The surface this nanobody covers is a patchwork of two helical stretches, neighbouring beta strands and a loop, with acidic side chains scattered among greasy ones. It belongs to adenylosuccinate synthetase, an enzyme of purine synthesis, from a Myxococcales bacterium.

The target sequence, possibly one domain of the enzyme: MGWLDIPVLKYTNLINGFDTLALCKIDKLDNLPEIKVCVAYELDGEVIDYFPNTEELERVKPVYETLPGWMCSTKEIRRLEDLPENAKKYIKTIEELVGTTVGYVGVGPDREELAV

The starting nanobody: QVQLVESGGGLVRTGGSLRLSCAASGSTLSHKLVKWYRQAPGLQREWIATILPLGTTVYASSVEGRFTGSRENEETVYLYLNNLEPEDTAVYYCEVYSYPKRESYWGQGTQVTVSS

A model of the two together, with the target as the first chain:
Amino acid sequence: MGWLDIPVLKYTNLINGFDTLALCKIDKLDNLPEIKVCVAYELDGEVIDYFPNTEELERVKPVYETLPGWMCSTKEIRRLEDLPENAKKYIKTIEELVGTTVGYVGVGPDREELAV
Amino acid sequence: QVQLVESGGGLVRTGGSLRLSCAASGSTLSHKLVKWYRQAPGLQREWIATILPLGTTVYASSVEGRFTGSRENEETVYLYLNNLEPEDTAVYYCEVYSYPKRESYWGQGTQVTVSS
Repeated sequence: MGWLDIPVLKYTNLINGFDTLALCKIDKLDNLPEIKVCVAYELDGEVIDYFPNTEELERVKPVYETLPGWMCSTKEIRRLEDLPENAKKYIKTIEELVGTTVGYVGVGPDREELAV
Repeated sequence: QVQLVESGGGLVRTGGSLRLSCAASGSTLSHKLVKWYRQAPGLQREWIATILPLGTTVYASSVEGRFTGSRENEETVYLYLNNLEPEDTAVYYCEVYSYPKRESYWGQGTQVTVSS
């Protein structure tokens, strides 16, 4: 299961200079009581939050923290302000950790299934 | 420039408790890793705890169950030291990593002395 990875997002945001993030497929989280977020890595017994080089990446283990799930469907929602409270907290937490605003979230498999 | 100040150390008897503080000035501790180390006379510096971006704390086995980390606010974290033993005697330091400068910032330390 692929949890959101904050060090990766910070790294890609740094090299690409994005003004706005898009989060994909948060509807896959709708039925989870808790949601994990990778906030750091463990590398050779040390916790780091920077993105490692290729050789280091083979040795790291992800370090997770949890957020409460929302336990309801987001598939019908098309505006960010209409999302469940815990989904809004999840998005706000991602924004704070990465340092960039989230402008779009996917709520289904189709490209048109977005909350904006 | 980040400057860190540890405080809250002192002399306590075996079984006692202390609350250490790590306070930042010139920057925030929000969503950064804050690591605690200690150094006893004649020994190498020992990692003892890492406070993760969302507040979860990871502990070294030597202190797990006795020490508790927490975030107080955007500028301050705590390390609660409980059931102290003479071998916990050391200077305690906090460390914050500055990305993208890739530099670690350390305080000057606070002395903890545990008497029998």

Every structure here is computed, and the effect of each substitution is inferred from the modelled interface, with nothing measured. Residues are numbered straight along each chain, without an antibody numbering scheme. Substitutions are always in the binder, and each mutant is built on and compared with the working design, the best so far.

The Leu33 to Phe mutant is predicted to lose affinity. In CDR1, Leu33 lies along the target's loop at Val47, Ile48 and Asp49. The phenylalanine keeps Asp49 but trades the other two for Ala40, and the binder's Lys35 loses its salt bridge to the target's Glu46. The ring may be too bulky to lie where leucine does.

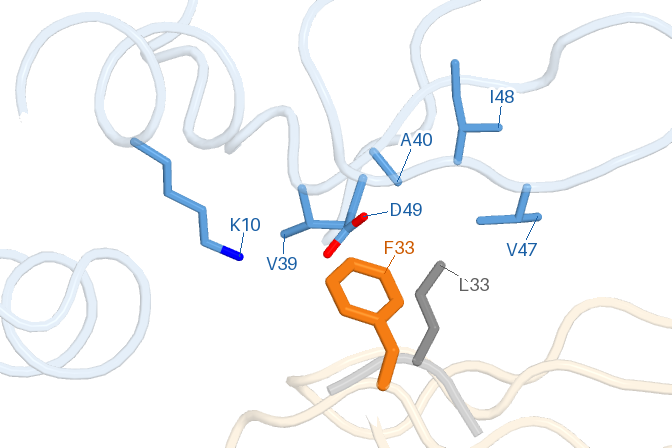
Leu33 to Phe near the target's Ala40, Val47 and Asp49, with the old side chain gray, the new one orange and target residues blue. The close-ups each come from a single predicted structure, whose polar contacts are dashed; a bond that most other predictions lack is treated as absent in the text.

Given Leu54 to Ile, predicted binding drops sharply. This CDR2 leucine makes a backbone hydrogen bond to the target's Glu65 and nestles against Leu67, Thr93 and Leu97, where strand meets helix. With isoleucine, the model finds no convincing way to dock the binder. The two side chains are equally large and greasy, so shape probably matters: isoleucine branches closer to the backbone.

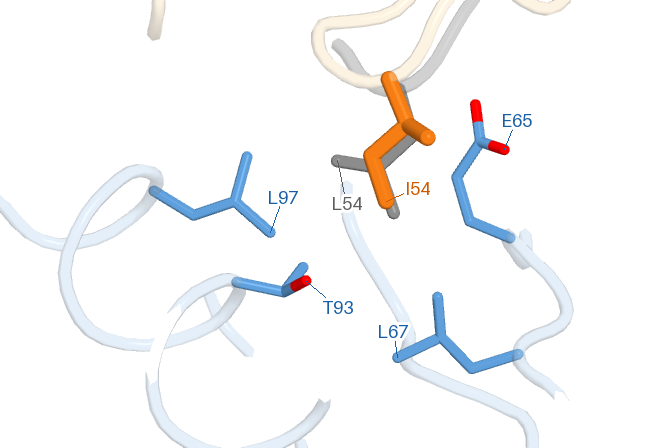
Leu54 to Ile beside the target's Glu65, Leu67, Thr93 and Leu97.

With His31 to Phe and Val58 to Ser applied, modelled binding is enhanced. In CDR1, phenylalanine gives up histidine's hydrogen bond to the target's Glu96 but still rests on Glu96 and Leu97, where a nonpolar ring plausibly suits the leucine. Position 58, in CDR2, makes no steady contact before or after. Elsewhere, the binder's Leu52, Tyr99 and Arg102 pick up the target's Val39, Lys10 and Leu14, respectively. Neither substitution can claim the gain alone, and both enter the working design.

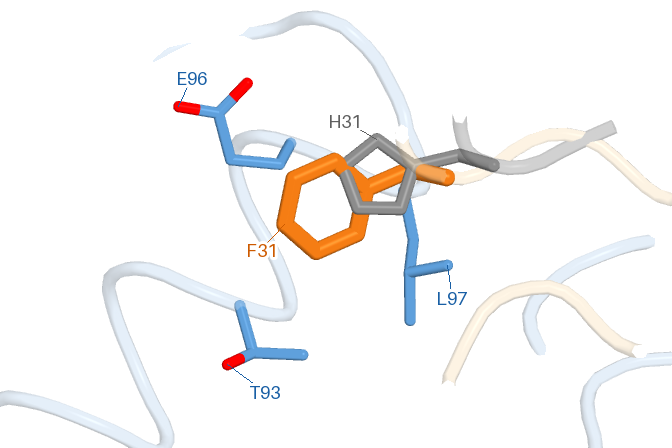
His31 to Phe with the target's Thr93, Glu96 and Leu97.

For Leu54 to Lys with Tyr99 to Gln, the computed change in binding is a large decrease. No reliable pose emerges. Lysine brings a charge to the leucine's largely nonpolar niche, while glutamine removes a CDR3 ring that touches the target's Lys10, Leu14 and Tyr50 and hydrogen bonds to the Asp49 backbone. Either could be responsible.

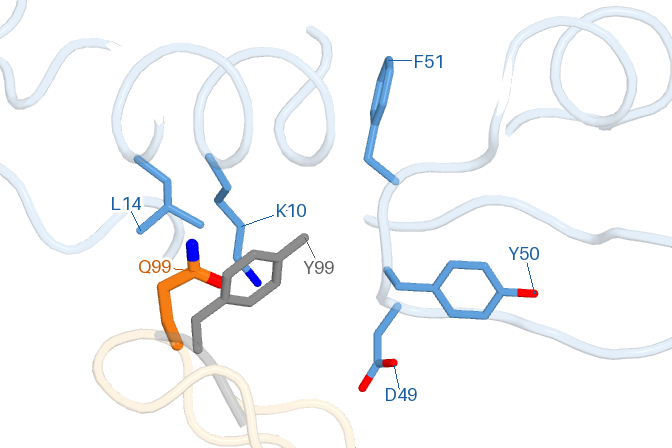
Tyr99 to Gln among the target's Lys10, Leu14, Asp49, Tyr50 and Phe51.

If Pro53 becomes Ala, affinity is expected to fall steeply. This CDR2 proline touches the target's Val39 and Leu97. Alanine keeps Val39 and adds a backbone hydrogen bond to Glu65, but no longer reaches Leu97. The new bond apparently cannot replace the proline's packing, or perhaps the stiffness it gives the loop.

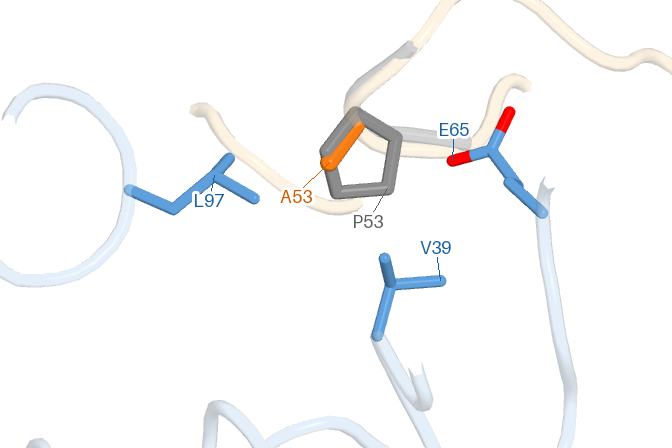
Pro53 to Ala near the target's Val39, Glu65 and Leu97.

The Pro53 to Arg mutant is predicted to bind less well. Arginine keeps both of proline's partners, forms a salt bridge with the target's Asp49 and adds hydrogen bonds involving Val39 and Glu65. It also brings its positive charge close to the target's Lys10. Retaining Leu97 may explain why it suffers less than alanine, but the extra polar contacts still leave it behind proline.

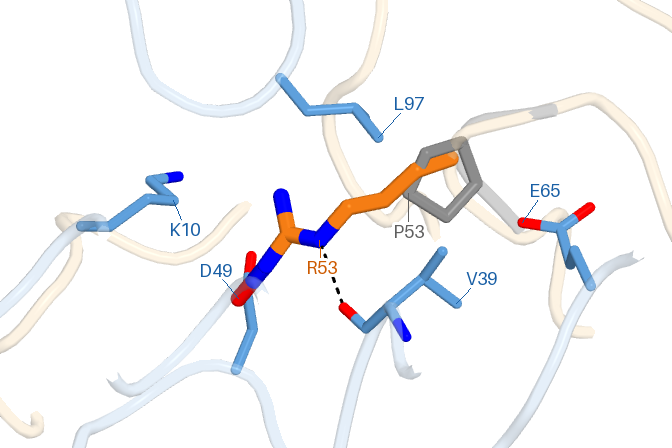
Pro53 to Arg with the target's Lys10, Val39, Asp49, Glu65 and Leu97.

Given Leu54 to Val and Pro100 to Leu, modelled binding plunges. The binder has no dependable pose. Pro100, in CDR3, only grazes the target's Leu14, whereas Leu54 sits among Glu65, Leu67 and Thr93. Valine branches early like isoleucine and is shorter too, making it the likelier culprit, though the pair is not separated.

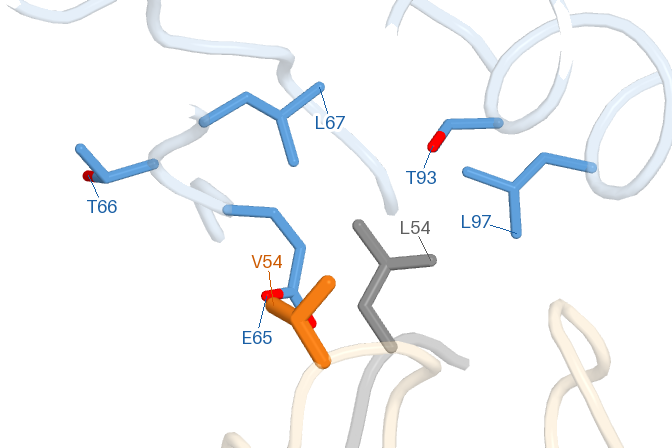
Leu54 to Val beside the target's Glu65, Leu67, Thr93 and Leu97.

With Pro53 to Ser and Pro100 to Ala applied, predicted binding is greatly reduced. The docking is too uncertain to read new contacts. Small, polar serine seems a poor stand-in for proline against the target's Val39 and Leu97, in line with the alanine result at 53, although removing two prolines at once blurs the cause.

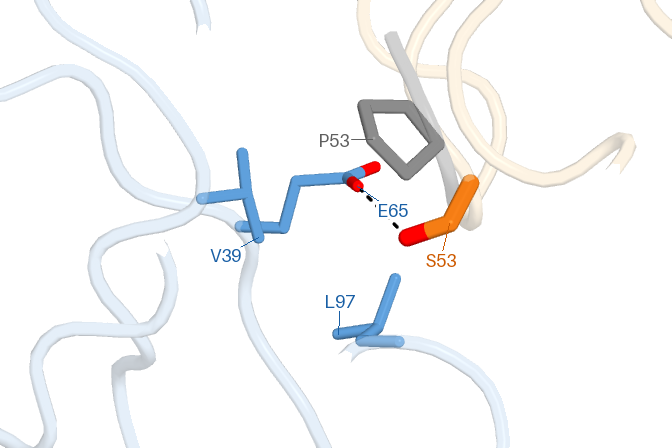
Pro53 to Ser near the target's Val39, Glu65 and Leu97.

For Leu33 to Phe with Arg102 to Gln, the predicted change in binding is a decrease. Position 33 shifts from the target's Asp49 to Ala40 and Val47. In CDR3, glutamine only brushes the target's Leu14, which arginine lay against. As with the earlier Phe33 mutant, the binder's Tyr97 loses the target's Tyr50, hinting that the ring unsettles its neighbours.

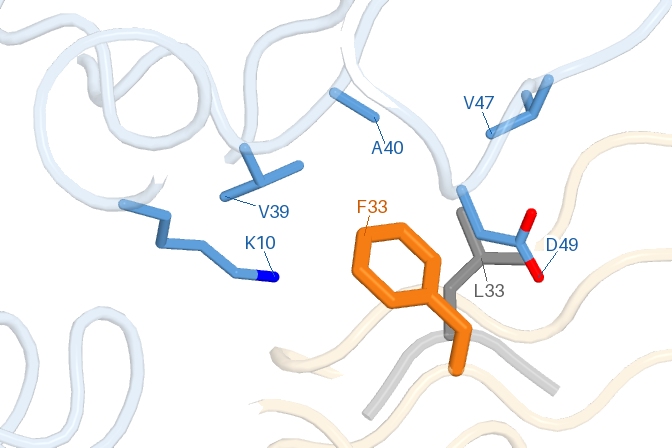
Leu33 to Phe with the target's Ala40, Val47 and Asp49.

If Leu52 becomes Tyr and Leu54 becomes Asp, affinity is expected to drop heavily. The model cannot place this binder with confidence. In CDR2, Leu52 fits against the target's Val39, Val63 and Glu65, where tyrosine may be crowded. Aspartate at 54 would put a negative charge beside Glu65 and take away the greasy contact with Leu67.

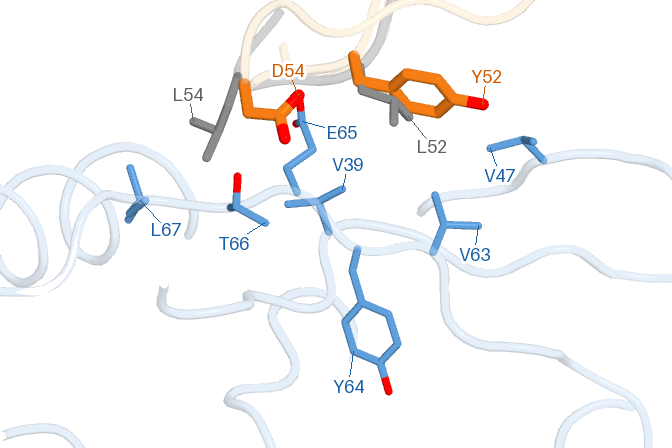
Leu52 to Tyr and Leu54 to Asp, laid onto the earlier design's pose near the target's Val39, Val63, Glu65 and Leu67.

The mutant with Lys35 to Leu and Tyr97 to Trp is predicted to lose much of its affinity. Lys35, in CDR1, pairs with the target's Glu46 and hydrogen bonds to the Val47 backbone. Leucine can do neither and makes no lasting contact. In CDR3, the tryptophan leaves tyrosine's partner, the target's Tyr50, for Val47, Ile48 and Asp49. The lost polar anchor is a plausible cause, but the larger ring may contribute.

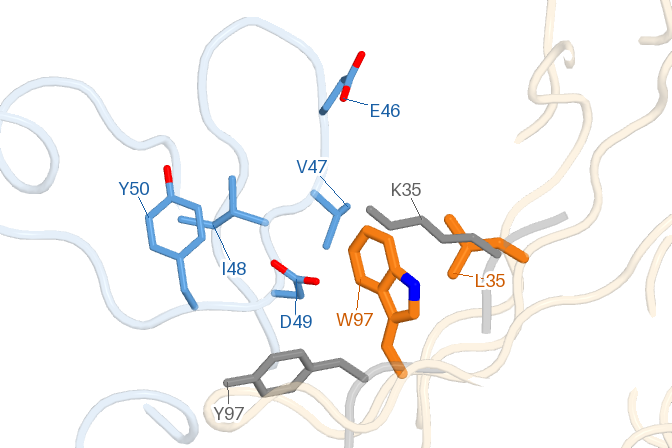
Tyr97 to Trp and Lys35 to Leu along the target's loop from Glu46 to Tyr50.

Given Arg102 to Leu, computed binding rises. Both side chains rest on the target's Leu14, so a new partner does not explain the gain. Leucine against leucine is probably a better match, offering nonpolar surface without a flexible, charged tip. Leu102 joins the working design.

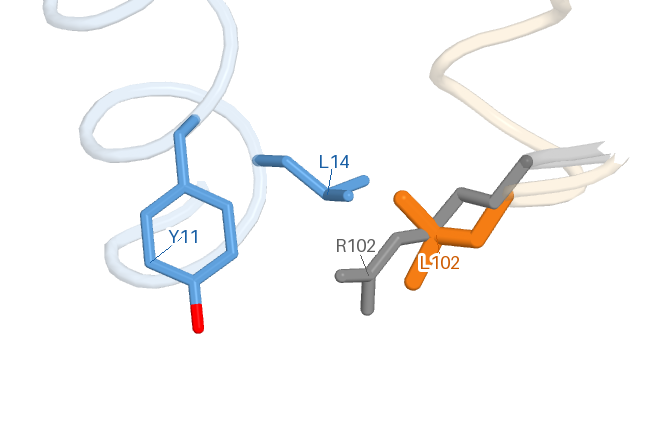
Arg102 to Leu beside the target's Tyr11 and Leu14.

With Phe31 to Arg and Tyr99 to Trp applied, binding is predicted to weaken. Arginine keeps the contacts with the target's Glu96 and Leu97 and adds a salt bridge to Glu96. Tryptophan retains the target's Lys10, Tyr11 and Tyr50 but loses Asp49 and the hydrogen bonds that tyrosine now makes to the Asp49 and Phe51 backbones. This pair alone cannot show where the cost lies.

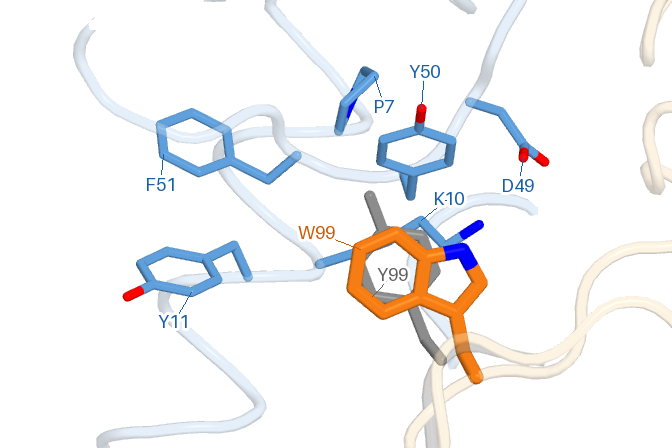
Tyr99 to Trp among the target's Lys10, Tyr11, Asp49, Tyr50 and Phe51.

For Lys35 to Tyr with Tyr99 to Arg, the modelled change in binding is a steep decline. Tyrosine at 35 preserves the hydrogen bond to the target's Val47 backbone but cannot form the salt bridge with Glu46. Arginine at 99 loses the ring's packing and hydrogen bonds and sits near the target's like-charged Lys10. Both changes look electrostatically unfavorable.

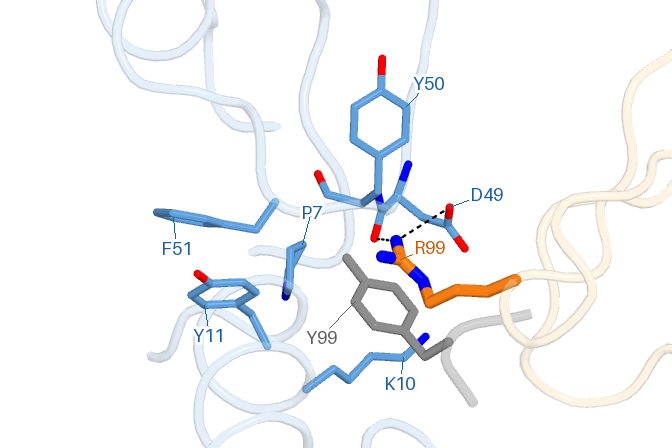
Tyr99 to Arg with the target's Lys10, Tyr11, Asp49 and Tyr50.

If Tyr99 becomes Trp on its own, affinity is expected to stay about level. The new ring covers the target's Lys10, Tyr11, Tyr50 and Phe51 and keeps the hydrogen bond to the Asp49 backbone. Either large aromatic seems to serve, and the working design keeps tyrosine. This points to Arg31 as the likely liability in the earlier pair, despite its salt bridge.

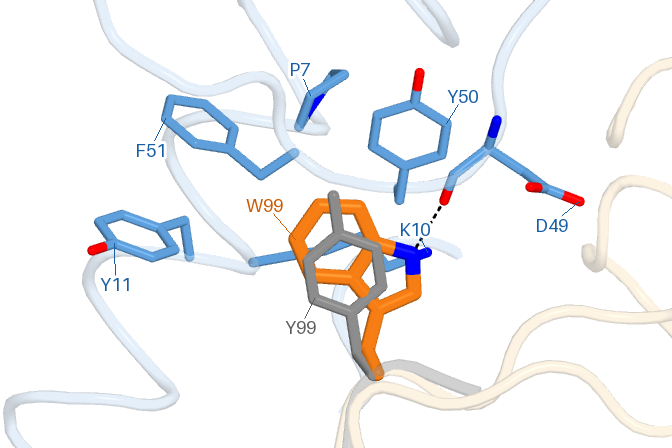
Tyr99 to Trp beside the target's Lys10, Tyr11, Asp49, Tyr50 and Phe51.

The mutant with Leu33 to Tyr and Tyr99 to His is predicted to bind more weakly. Tyrosine at 33 keeps the target's Asp49 and adds a hydrogen bond to the Val39 backbone, while the binder's Lys35 abandons the target's Glu46 and Val47 for Asp49. The smaller histidine at 99 retains only the target's Lys10. Both the rearranged loop contacts and the reduced coverage could contribute.

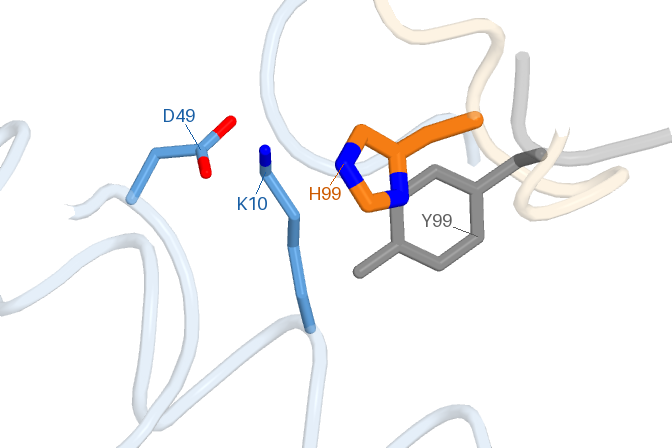
Tyr99 to His near the target's Lys10 and Asp49, with the old binder laid onto the new pose.

Given Ser58 to Val and Pro100 to Ala, predicted binding improves. Valine, the starting residue, now meets the target's Val47, where serine had no steady partner. Alanine skims the target's Leu14 much as proline did. The binder's framework Trp47 also settles onto the target's Glu46 and Val47, while Tyr99 lets go of the target's Asp49 and Tyr50. Better nonpolar cover of Val47 may be the reason, or alanine may let CDR3 adjust. Both substitutions are carried forward.

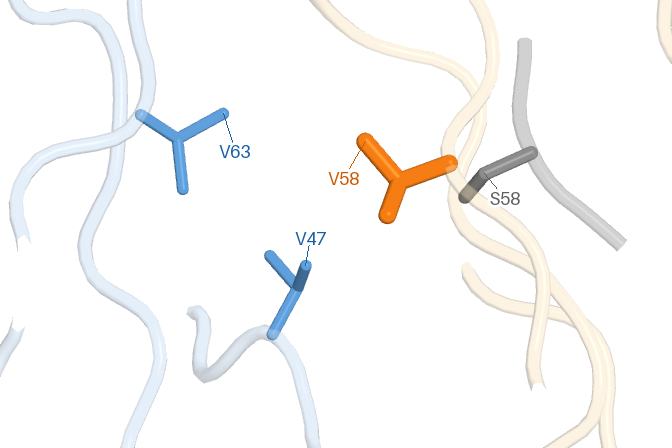
Ser58 to Val beside the target's Val47 and Val63.

With Leu52 to Val applied, computed binding is sharply reduced. Valine still touches the target's Val39 and Glu65 but falls short of Val63, and the binder's Leu54 loses the target's Leu67. Trimming this side chain seems to loosen the fit of CDR2 against the strands.

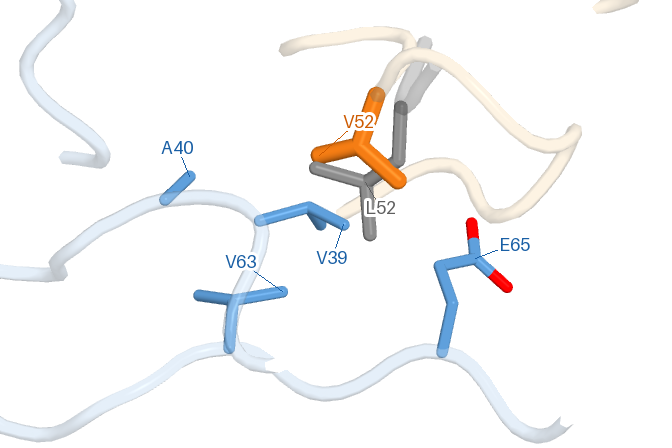
Leu52 to Val with the target's Val39, Val63 and Glu65.

For Thr50 to Phe with Tyr99 to Ile, the expected change in binding is a large loss. In CDR2, phenylalanine keeps threonine's contact with the target's Val47 and adds Glu46, but the binder's Trp47 and Val58 both lose that valine, perhaps crowded out. Isoleucine at 99 keeps the target's Lys10 and trades Tyr11 and Phe51 for Leu14. The blame cannot be divided between them.

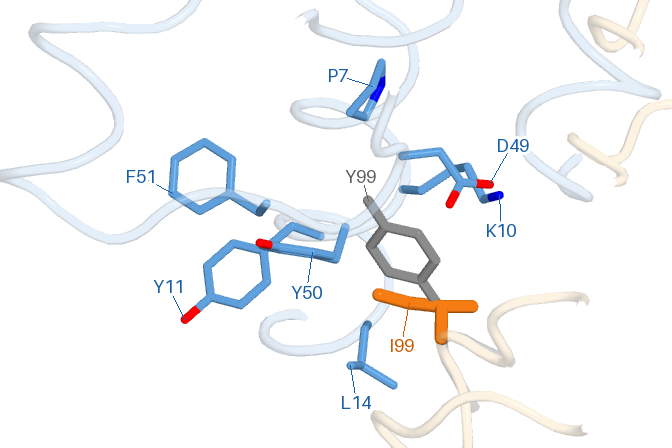
Tyr99 to Ile among the target's Lys10, Tyr11, Leu14 and Phe51.

The best design overall differs from the start by His31 to Phe, Pro100 to Ala and Arg102 to Leu, with position 58 back at valine. It is predicted to bind far better than the starting nanobody, and its interface is modelled with confidence.

Its sequence: QVQLVESGGGLVRTGGSLRLSCAASGSTLSFKLVKWYRQAPGLQREWIATILPLGTTVYASSVEGRFTGSRENEETVYLYLNNLEPEDTAVYYCEVYSYAKLESYWGQGTQVTVSS

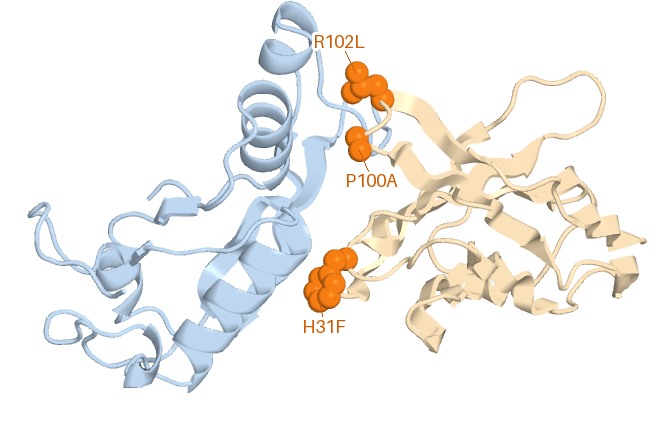
The final complex, with the target pale blue, the binder pale orange and side chains that differ from the start as orange spheres.

Against this target, the predictions favor a closely fitted CDR2: Leu52 reaching the target's Val39 and Val63, Pro53 spanning its Val39 and Leu97, and Leu54 tucked against its Leu67 and Thr93. The backbone of binder residues 54 to 56 hydrogen bonds to the target's Glu65. Every mutant that alters 52, 53 or 54 fares worse, even with a close relative of leucine.

At the target's loop, the predictions favor Lys35 to pair with its Glu46, leucine at 33, and the binder's Trp47, Thr50 and Val58 gathered around its Val47. On the helices, they favor Phe31 against the target's Glu96 and Leu97, Leu102 against its Leu14, and tyrosine or tryptophan at 99 beside its Lys10 and Tyr11. They argue against aromatic rings at 33, side chains that branch next to the backbone at 52 or 54, positive charge near the target's Lys10, and giving up well-fitted nonpolar packing for an extra salt bridge.